# Side-chain swaps in a nanobody against a DUF2018 protein

The target was a DUF2018 domain-containing protein from Campylobacterota.

Target sequence: MSSFIEDEEEYEDSSTDFWGRTPQSSYFEIAKTANQNIVEQELEKVFRRLAVAEKMLEDRDLTDEHERQISTLVIDKEIDDRTASVFIDLVAAIVTQCE

Starting nanobody, numbered sequentially: EVQLVESGGGVVQPGGSLRLSCAASGFTSRTYLMHWVRQAPGKGPEWVSSIGYRGFLKLYADSVKGRFTISRDNSKNTLYLQMNSLRPEDTALYYCARTDLEGFLKMLRGEYTDYSSQGTLVTVSS

In silico complex, binder last:
Amino acid sequence: MSSFIEDEEEYEDSSTDFWGRTPQSSYFEIAKTANQNIVEQELEKVFRRLAVAEKMLEDRDLTDEHERQISTLVIDKEIDDRTASVFIDLVAAIVTQCE
Amino acid sequence: EVQLVESGGGVVQPGGSLRLSCAASGFTSRTYLMHWVRQAPGKGPEWVSSIGYRGFLKLYADSVKGRFTISRDNSKNTLYLQMNSLRPEDTALYYCARTDLEGFLKMLRGEYTDYSSQGTLVTVSS
């Protein structure tokens, strides 16, 4: 991908980086203007999924390892992409309900 | 650069089932959405279903909800559409697509036109 080009109107993969155009920034923009009940419902689904994941880790005695991995992976490309995927899912779910 | 190849279409009776596949190559799919879109004769493209990279987000058009199931296998870079309880109005050429969020929004508005594949034909008739 490009690493420094600002948002261009017609580029398919608008030169993206963390400077101005990210799935995160898209989410925050949509969350300000969308129906707040829908935004809250979709966030609750994300938090519930997290709670289930944490229960599974606890049941397997992996919570200490999880905390170590969070610290180790503070800067990590794959984790960044997975985080972006969460925001992408949020935006997609919200916009399909709000039109 | 990105190649999408659909398969699994065919002729089936009303009430029958089909499973469509879409093999993707040439990209990592972590930050893209994958979609099924269909086009019936004489009509414009109709969004059918979408799935996020993690496989948790699954969205369906009202017309197919409860009958179709989207899934993906990231190890094979393959997208699936299980179609059950098929009806004559499901007859269409089915395409898969990969987009970012902007492309998805265009697709929902009926403005997405960048299909790079031939699609797979599904015919539901008695």

All structures and effects on binding here are computational predictions, and none was measured.

## Y32G + F104P

Under Y32G + F104P, predicted binding was essentially unaffected. Binder position 32 made no consistent contact as either tyrosine or glycine. Phe104 had rested on target Ala92 and Thr96, whereas Pro104 met Ile88, Val91 and Ala92 in a shifted pose. The binder's Leu101 traded target Val91 for Pro23, its Leu108 reached Val95, and its Arg30 lost a salt bridge to Glu78. Gains and losses may have cancelled, and the starting sequence remained the working design.

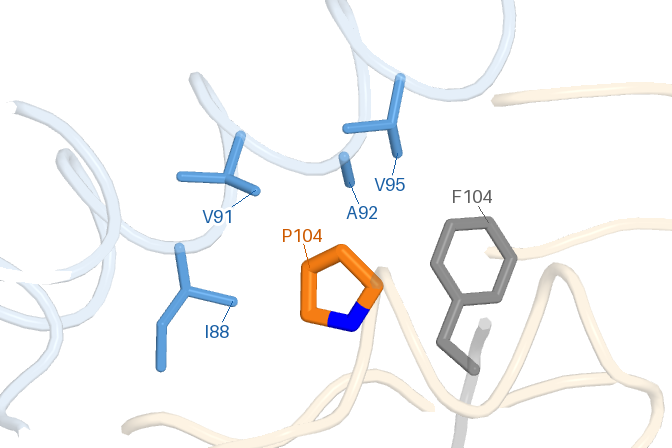
F104P near target Ile88, Val91, Ala92 and Val95, with the old binder laid onto the new pose (old side chain gray, new one orange, target residues blue). Dashes in these pictures mark polar contacts in a single prediction; some don't hold up in repeat predictions, and the text doesn't count them.

## R54I

With R54I in place, the binder was expected to bind worse. Arg54 had lain against target Ser85 and Val86 and formed a salt bridge with Asp89. Isoleucine has neither the reach nor the charge for that pairing, a likely cause of the drop, although the mutant could not be placed reliably on the target. Arg54 stayed.

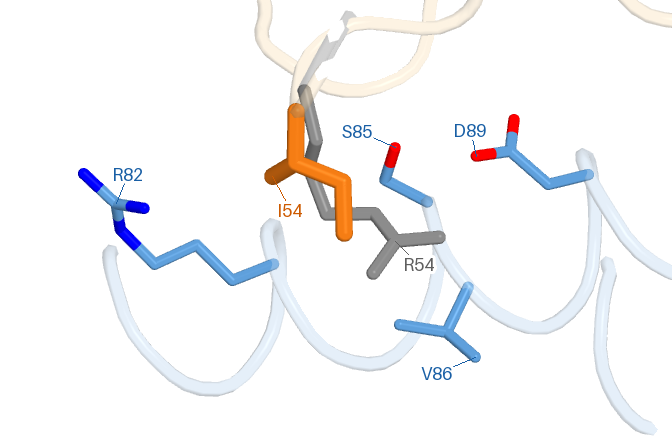
R54I beside target Arg82, Ser85, Val86 and Asp89.

## L57H

L57H appeared to impair modelled binding. Leu57 had sat against target Asp89 and Ala93, and a more polar, rigid ring may fit that spot poorly. The mutant's pose was too uncertain to show what the histidine did, and the working design kept leucine.

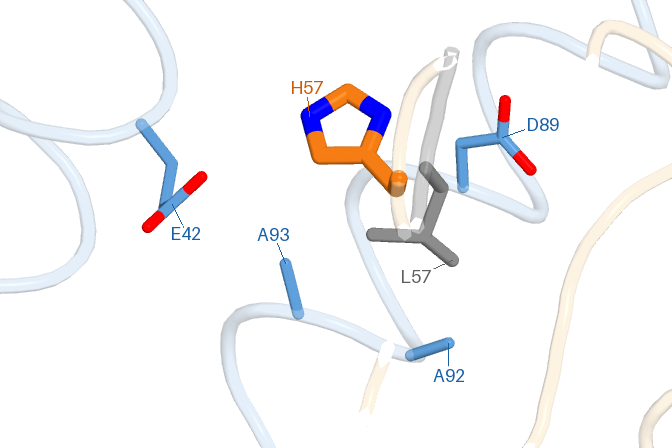
L57H with target Glu42, Asp89, Ala92 and Ala93.

## R30Y

The prediction for R30Y was improved binding. Arg30 had touched target Glu78 and Asp81, with a salt bridge to the former, but it also put a positive charge near the target's Arg82. Tyr30 packed against all three, hydrogen-bonded to Glu78 and Arg82, and added a backbone hydrogen bond to target Ser85.

A neutral ring whose hydroxyl can both donate and accept probably suits this patch of mixed charge better than a cation does. R30Y entered the working design.

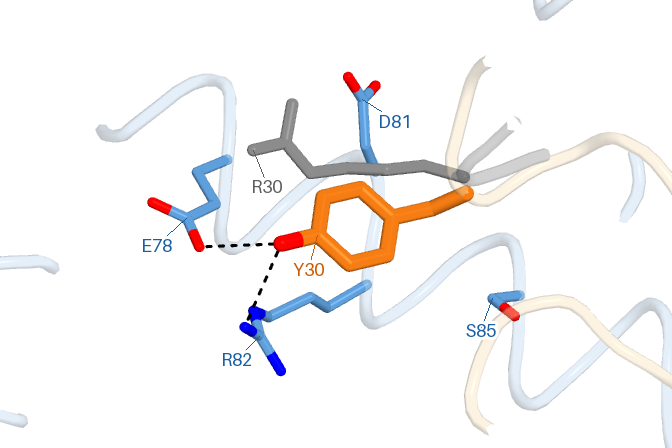
R30Y among target Glu78, Asp81, Arg82 and Ser85.

## Y30W

Under Y30W, computed binding was worse. Trp30 still covered target Asp81 and Arg82 and kept the backbone bond to Ser85, but it lost the Glu78 contact and both side-chain hydrogen bonds. Farther away, binder Phe104 and Leu108 came off target Thr96. An aromatic ring alone was apparently not enough, so Tyr30 was retained.

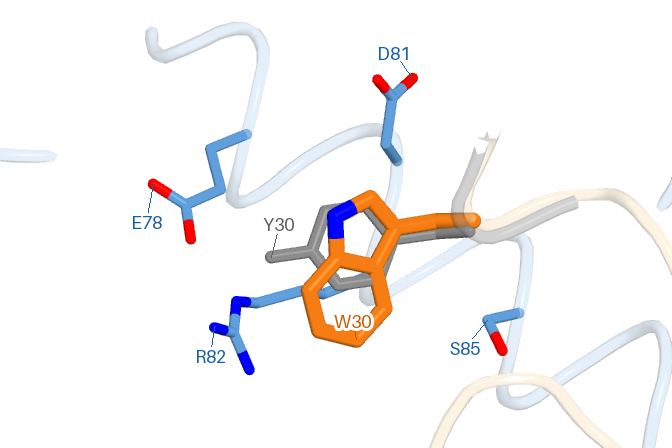
Y30W with target Glu78, Asp81, Arg82 and Ser85.

## F56I

With F56I in place, the binder was predicted to bind about the same. Ile56 leaned on target Arg49 just as Phe56 had, suggesting that this contact did not need a ring. Binder Arg54 lost a hydrogen bond to target Ser85 at no evident cost. The working design was left as it was.

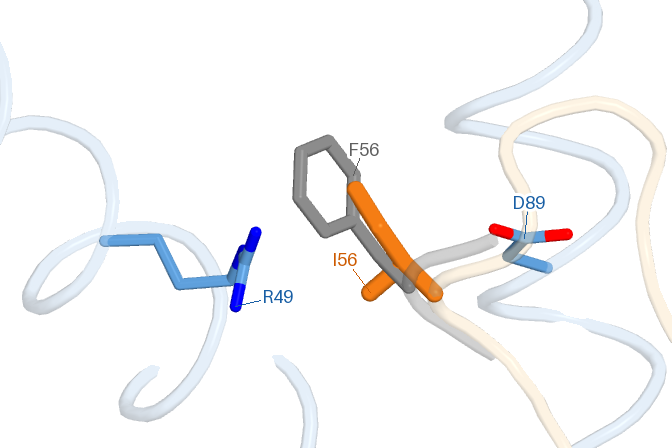
F56I next to target Arg49 and Asp89.

## F56Y + L57Y

F56Y + L57Y appeared to weaken predicted binding. Tyr56 kept the contact with target Arg49, while Tyr57 kept those with Asp89 and Ala93 and added a hydrogen bond to Glu42. Binder Trp47 also reached target Thr96, though binder Arg54 stopped packing against Ser85. These contacts do not readily explain the decline, and neither swap can be blamed alone. Both were dropped.

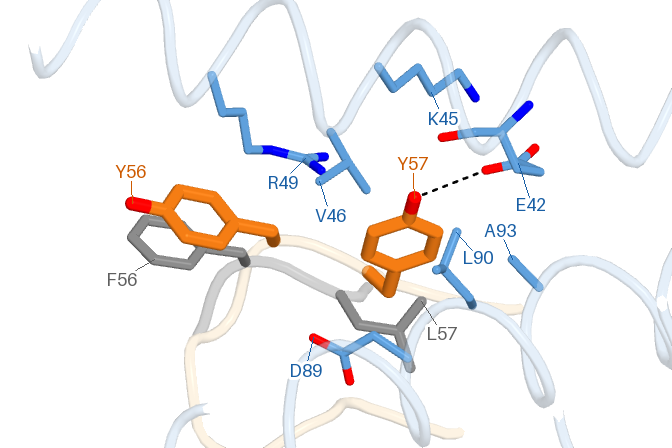
F56Y + L57Y with target residues including Glu42, Arg49, Asp89 and Ala93.

## T31I

For T31I, the computed result was essentially unaltered binding. Thr31 touched target Ile88 in the working design, and Ile31 touched both Ile88 and Asp81. The extra nonpolar surface brought no clear benefit, so threonine stayed.

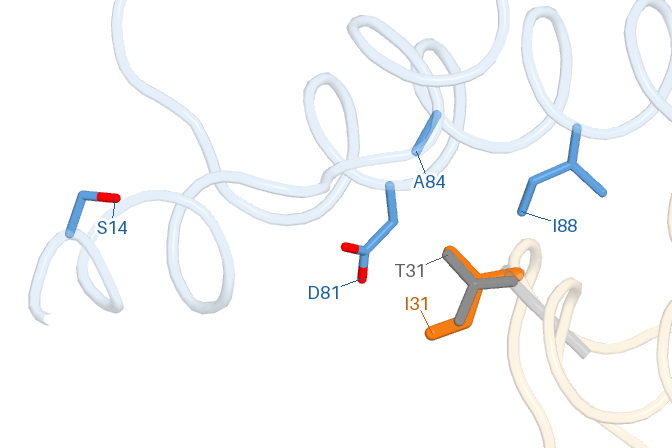
T31I near target Ser14, Asp81, Ala84 and Ile88.

## F104L

Under F104L, modelled binding was worse. The phenyl ring had lain across target Ala92 and Thr96, which the smaller leucine only grazed. The pose shifted, and binder Leu59 slid from target Ala92 to Thr96.

Lost packing seems a better explanation than size alone, since the still smaller proline had been tolerated alongside Y32G, where it found other nonpolar contacts. Phe104 was kept.

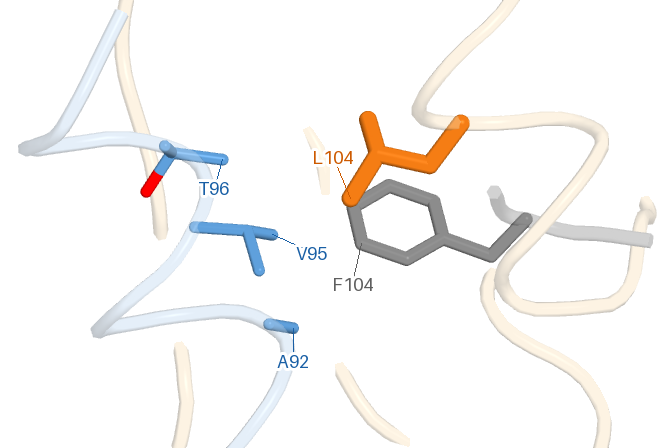
F104L facing target Ala92, Val95 and Thr96.

## Y30D + L59Y

With Y30D + L59Y in place, the binder was expected to bind far worse, and no dependable pose emerged. Asp30 replaced the ring that had spanned target Glu78, Asp81 and Arg82, and would bring a negative charge close to two acidic residues. Tyr59 added bulk where leucine had fitted against target Ala92 and Ala93. Repulsion, crowding or both could be responsible, and neither swap was carried forward.

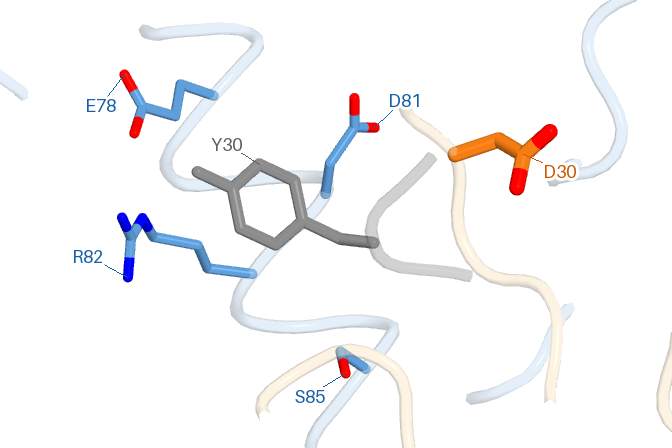
Y30D by target Glu78, Asp81, Arg82 and Ser85, with the mutant laid onto the earlier design's pose.

## L59M

L59M appeared to impair computed binding. Leu59 had covered target Ala92 and Ala93, whereas Met59 touched Ala92 and Thr96. Branched leucine may sit more snugly on the two alanines than flexible methionine does, though so modest a change in contacts leaves the cause uncertain. Leu59 remained.

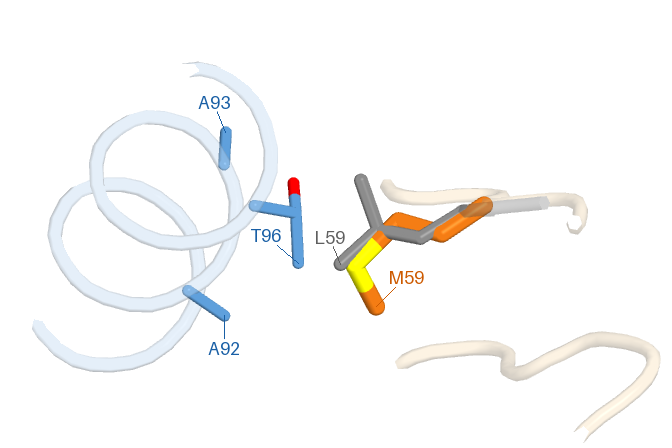
L59M against target Ala92, Ala93 and Thr96.

## Y30H + L33Q

The prediction for Y30H + L33Q was impaired binding. His30 lost tyrosine's hydrogen bonds and merely brushed target Arg82. Gln33 exchanged leucine's packing against target Ile88 for a hydrogen bond to Asp89.

As the pose shifted, binder Thr31 left target Ile88 for Arg82 and Ser85, binder Tyr32 bonded to Asp81, and binder Arg54 let go of Ser85. The new polar contacts seemingly did not repay the losses, but the two swaps' shares cannot be separated. Neither was adopted.

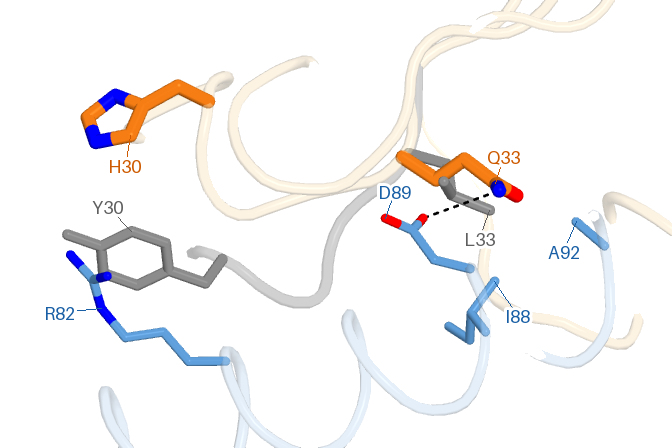
Y30H + L33Q near target Arg82, Ile88, Asp89 and Ala92, with the old binder laid onto the new pose.

## L101W

Under L101W, predicted binding was far worse. Leu101 had nestled against Val91 on a target helix, and the mutant gave no trustworthy pose. The much larger indole may simply have had no room there, although a clash can only be inferred. The working design kept Leu101.

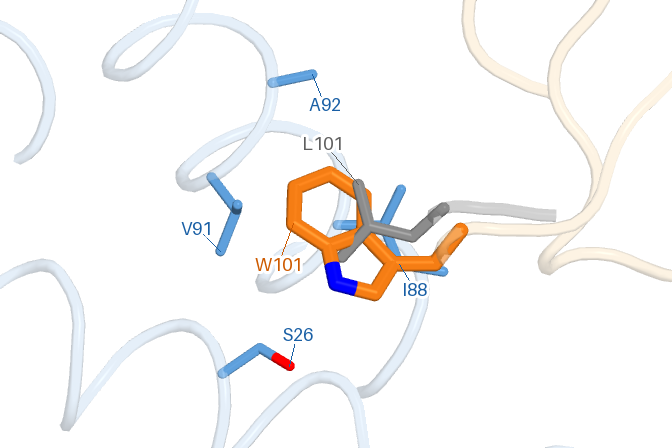
L101W by target Ser26, Ile88, Val91 and Ala92, with the mutant laid onto the earlier design's pose.

## L108Y

With L108Y in place, the binder was predicted to bind better. Leu108 had touched only target Thr96. Tyr108 lay across Val95 and Thr96 and hydrogen-bonded to the target backbone at Thr96 and Glu99, while the neighbouring binder Arg109 gained a salt bridge to Glu99. The longer side chain probably extended the interface to where the target helix gives way to a loop. L108Y joined R30Y in the working design.

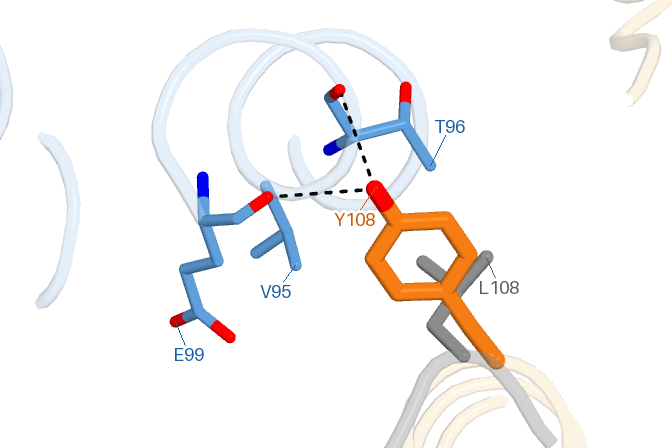
L108Y beside target Val95, Thr96 and Glu99.

## Y53G + F56I

Y53G + F56I appeared to improve modelled binding greatly. Tyr53 had made no consistent target contact, Gly53 only skimmed target Ser85, and Ile56 took over phenylalanine's contact with Arg49. Binder Tyr30 even lost its hydrogen bond to target Glu78, and binder Leu57 came off Ala93, so the contacts do not explain the gain.

F56I alone had been neutral in an earlier working design, which points to Y53G or to the combination. Glycine might let the loop carrying binder Arg54 settle with less strain. Both swaps were carried forward.

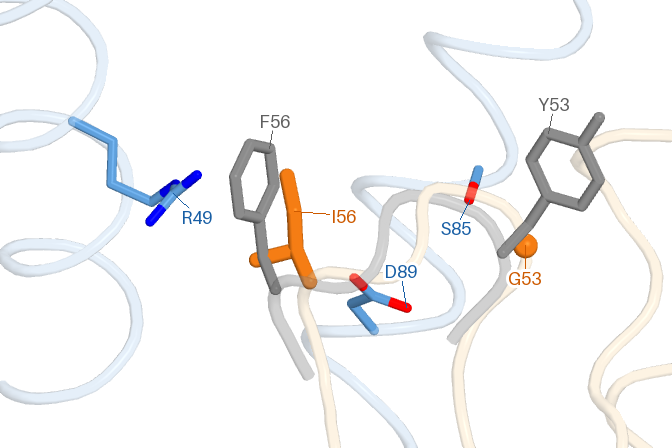
Y53G + F56I with target Arg49, Ser85 and Asp89.

## T31N

For T31N, the computed result was roughly unchanged binding. Thr31 now packed against target Asp81 and Ile88, while Asn31 made only glancing contact with those two and Ala84. Binder Tyr108 also lost its packing against target Glu99. As with T31I, the exact fit at position 31 seemed to matter little, and threonine stayed.

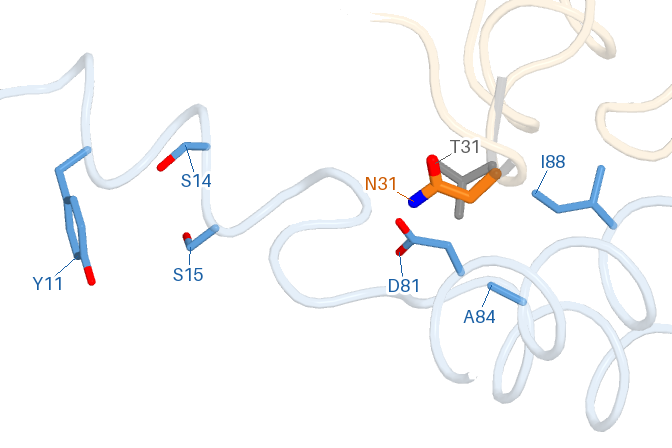
T31N among target residues including Asp81, Ala84 and Ile88.

## M107I

Under M107I, predicted binding was about the same. Neither methionine nor isoleucine engaged the target consistently, so this exchange of nonpolar side chains presumably had little to act on. The working design kept Met107.

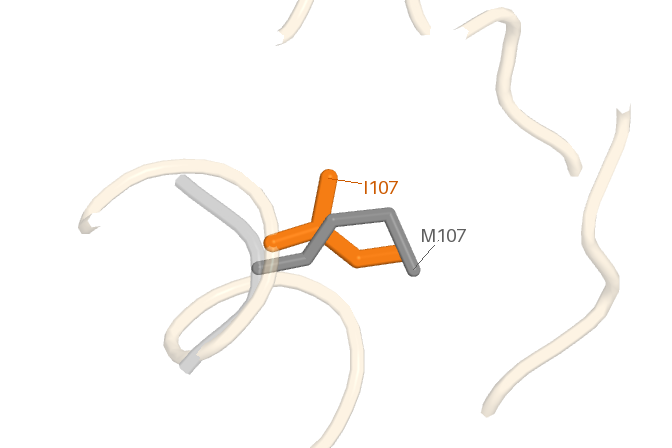
M107I, with no target residue close enough to be drawn.

## Y108F

With Y108F in place, the binder was expected to bind about as well. Phe108 kept tyrosine's packing against target Val95, Thr96 and Glu99 but could not hydrogen-bond to the backbone. Because this swap removes only the hydroxyl, it suggests that the ring supplied most of the advantage over leucine. Tyr108 was retained.

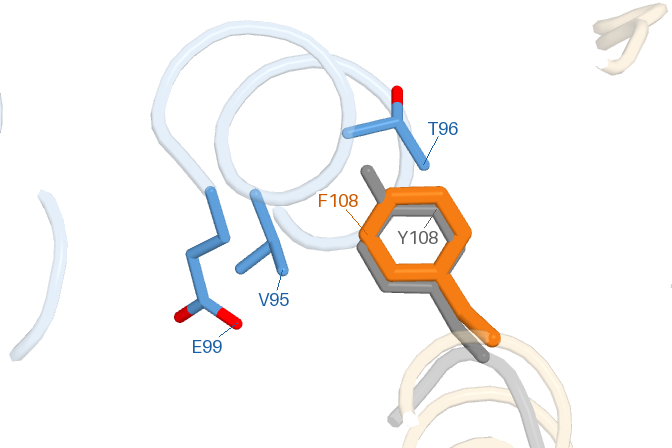
Y108F against target Val95, Thr96 and Glu99.

## T31G + Y108L

T31G + Y108L appeared to impair predicted binding. Gly31 hardly reached threonine's former partners, target Asp81 and Ile88, and Leu108 held only Thr96, giving up Val95, Glu99 and the backbone bonds. The pose shifted, binder Leu101 left target Ile88, and binder Arg109 lost its salt bridge to Glu99. Undoing the favorable L108Y likely explains at least part of this, though glycine may have contributed. Neither swap was kept.

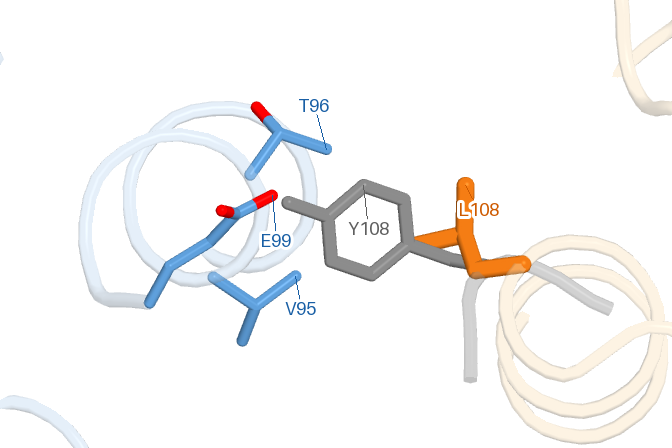
Y108L near target Val95, Thr96 and Glu99.

## R30Y + Y53G + F56I + L108Y

The best design carried these four swaps. It was predicted to bind far better than the start, with a confidently modelled interface.

Final sequence: EVQLVESGGGVVQPGGSLRLSCAASGFTSYTYLMHWVRQAPGKGPEWVSSIGGRGILKLYADSVKGRFTISRDNSKNTLYLQMNSLRPEDTALYYCARTDLEGFLKMYRGEYTDYSSQGTLVTVSS

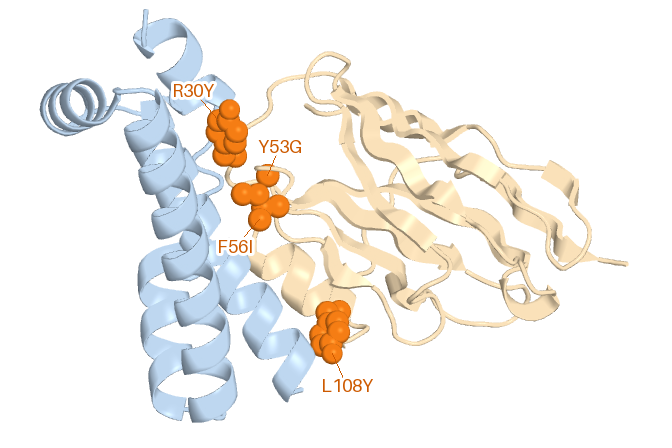
The whole final complex, with the target pale blue, the binder pale orange and the side chains that differ from the start as orange spheres.

## What this target wants from a binder

The predictions favored a binder that followed the target's helical surface from Glu78 to Thr96 with an aromatic side chain at each end. At binder position 30, tyrosine suited the mixed charges of target Glu78, Asp81 and Arg82 better than arginine or tryptophan. At position 108, either tyrosine or phenylalanine served to cover target Val95, Thr96 and Glu99.

Between those ends, they favored binder Arg54 opposite target Asp89, leucines at binder positions 57, 59 and 101, and Phe104 over target Ala92 and Thr96. Glycine at binder position 53, paired with isoleucine at 56, gave the largest predicted gain for reasons the contacts did not reveal. Positions 31, 56 and 107 tolerated the single swaps tried.

The predictions argued against removing the charge at binder position 54, putting histidine at 57, methionine at 59 or tryptophan at 101, and thinning the packing at 104. Aspartate or histidine at 30, glutamine at 33 and tyrosine at 56, 57 or 59 also deserve caution, although each was seen only within an unfavorable double mutant.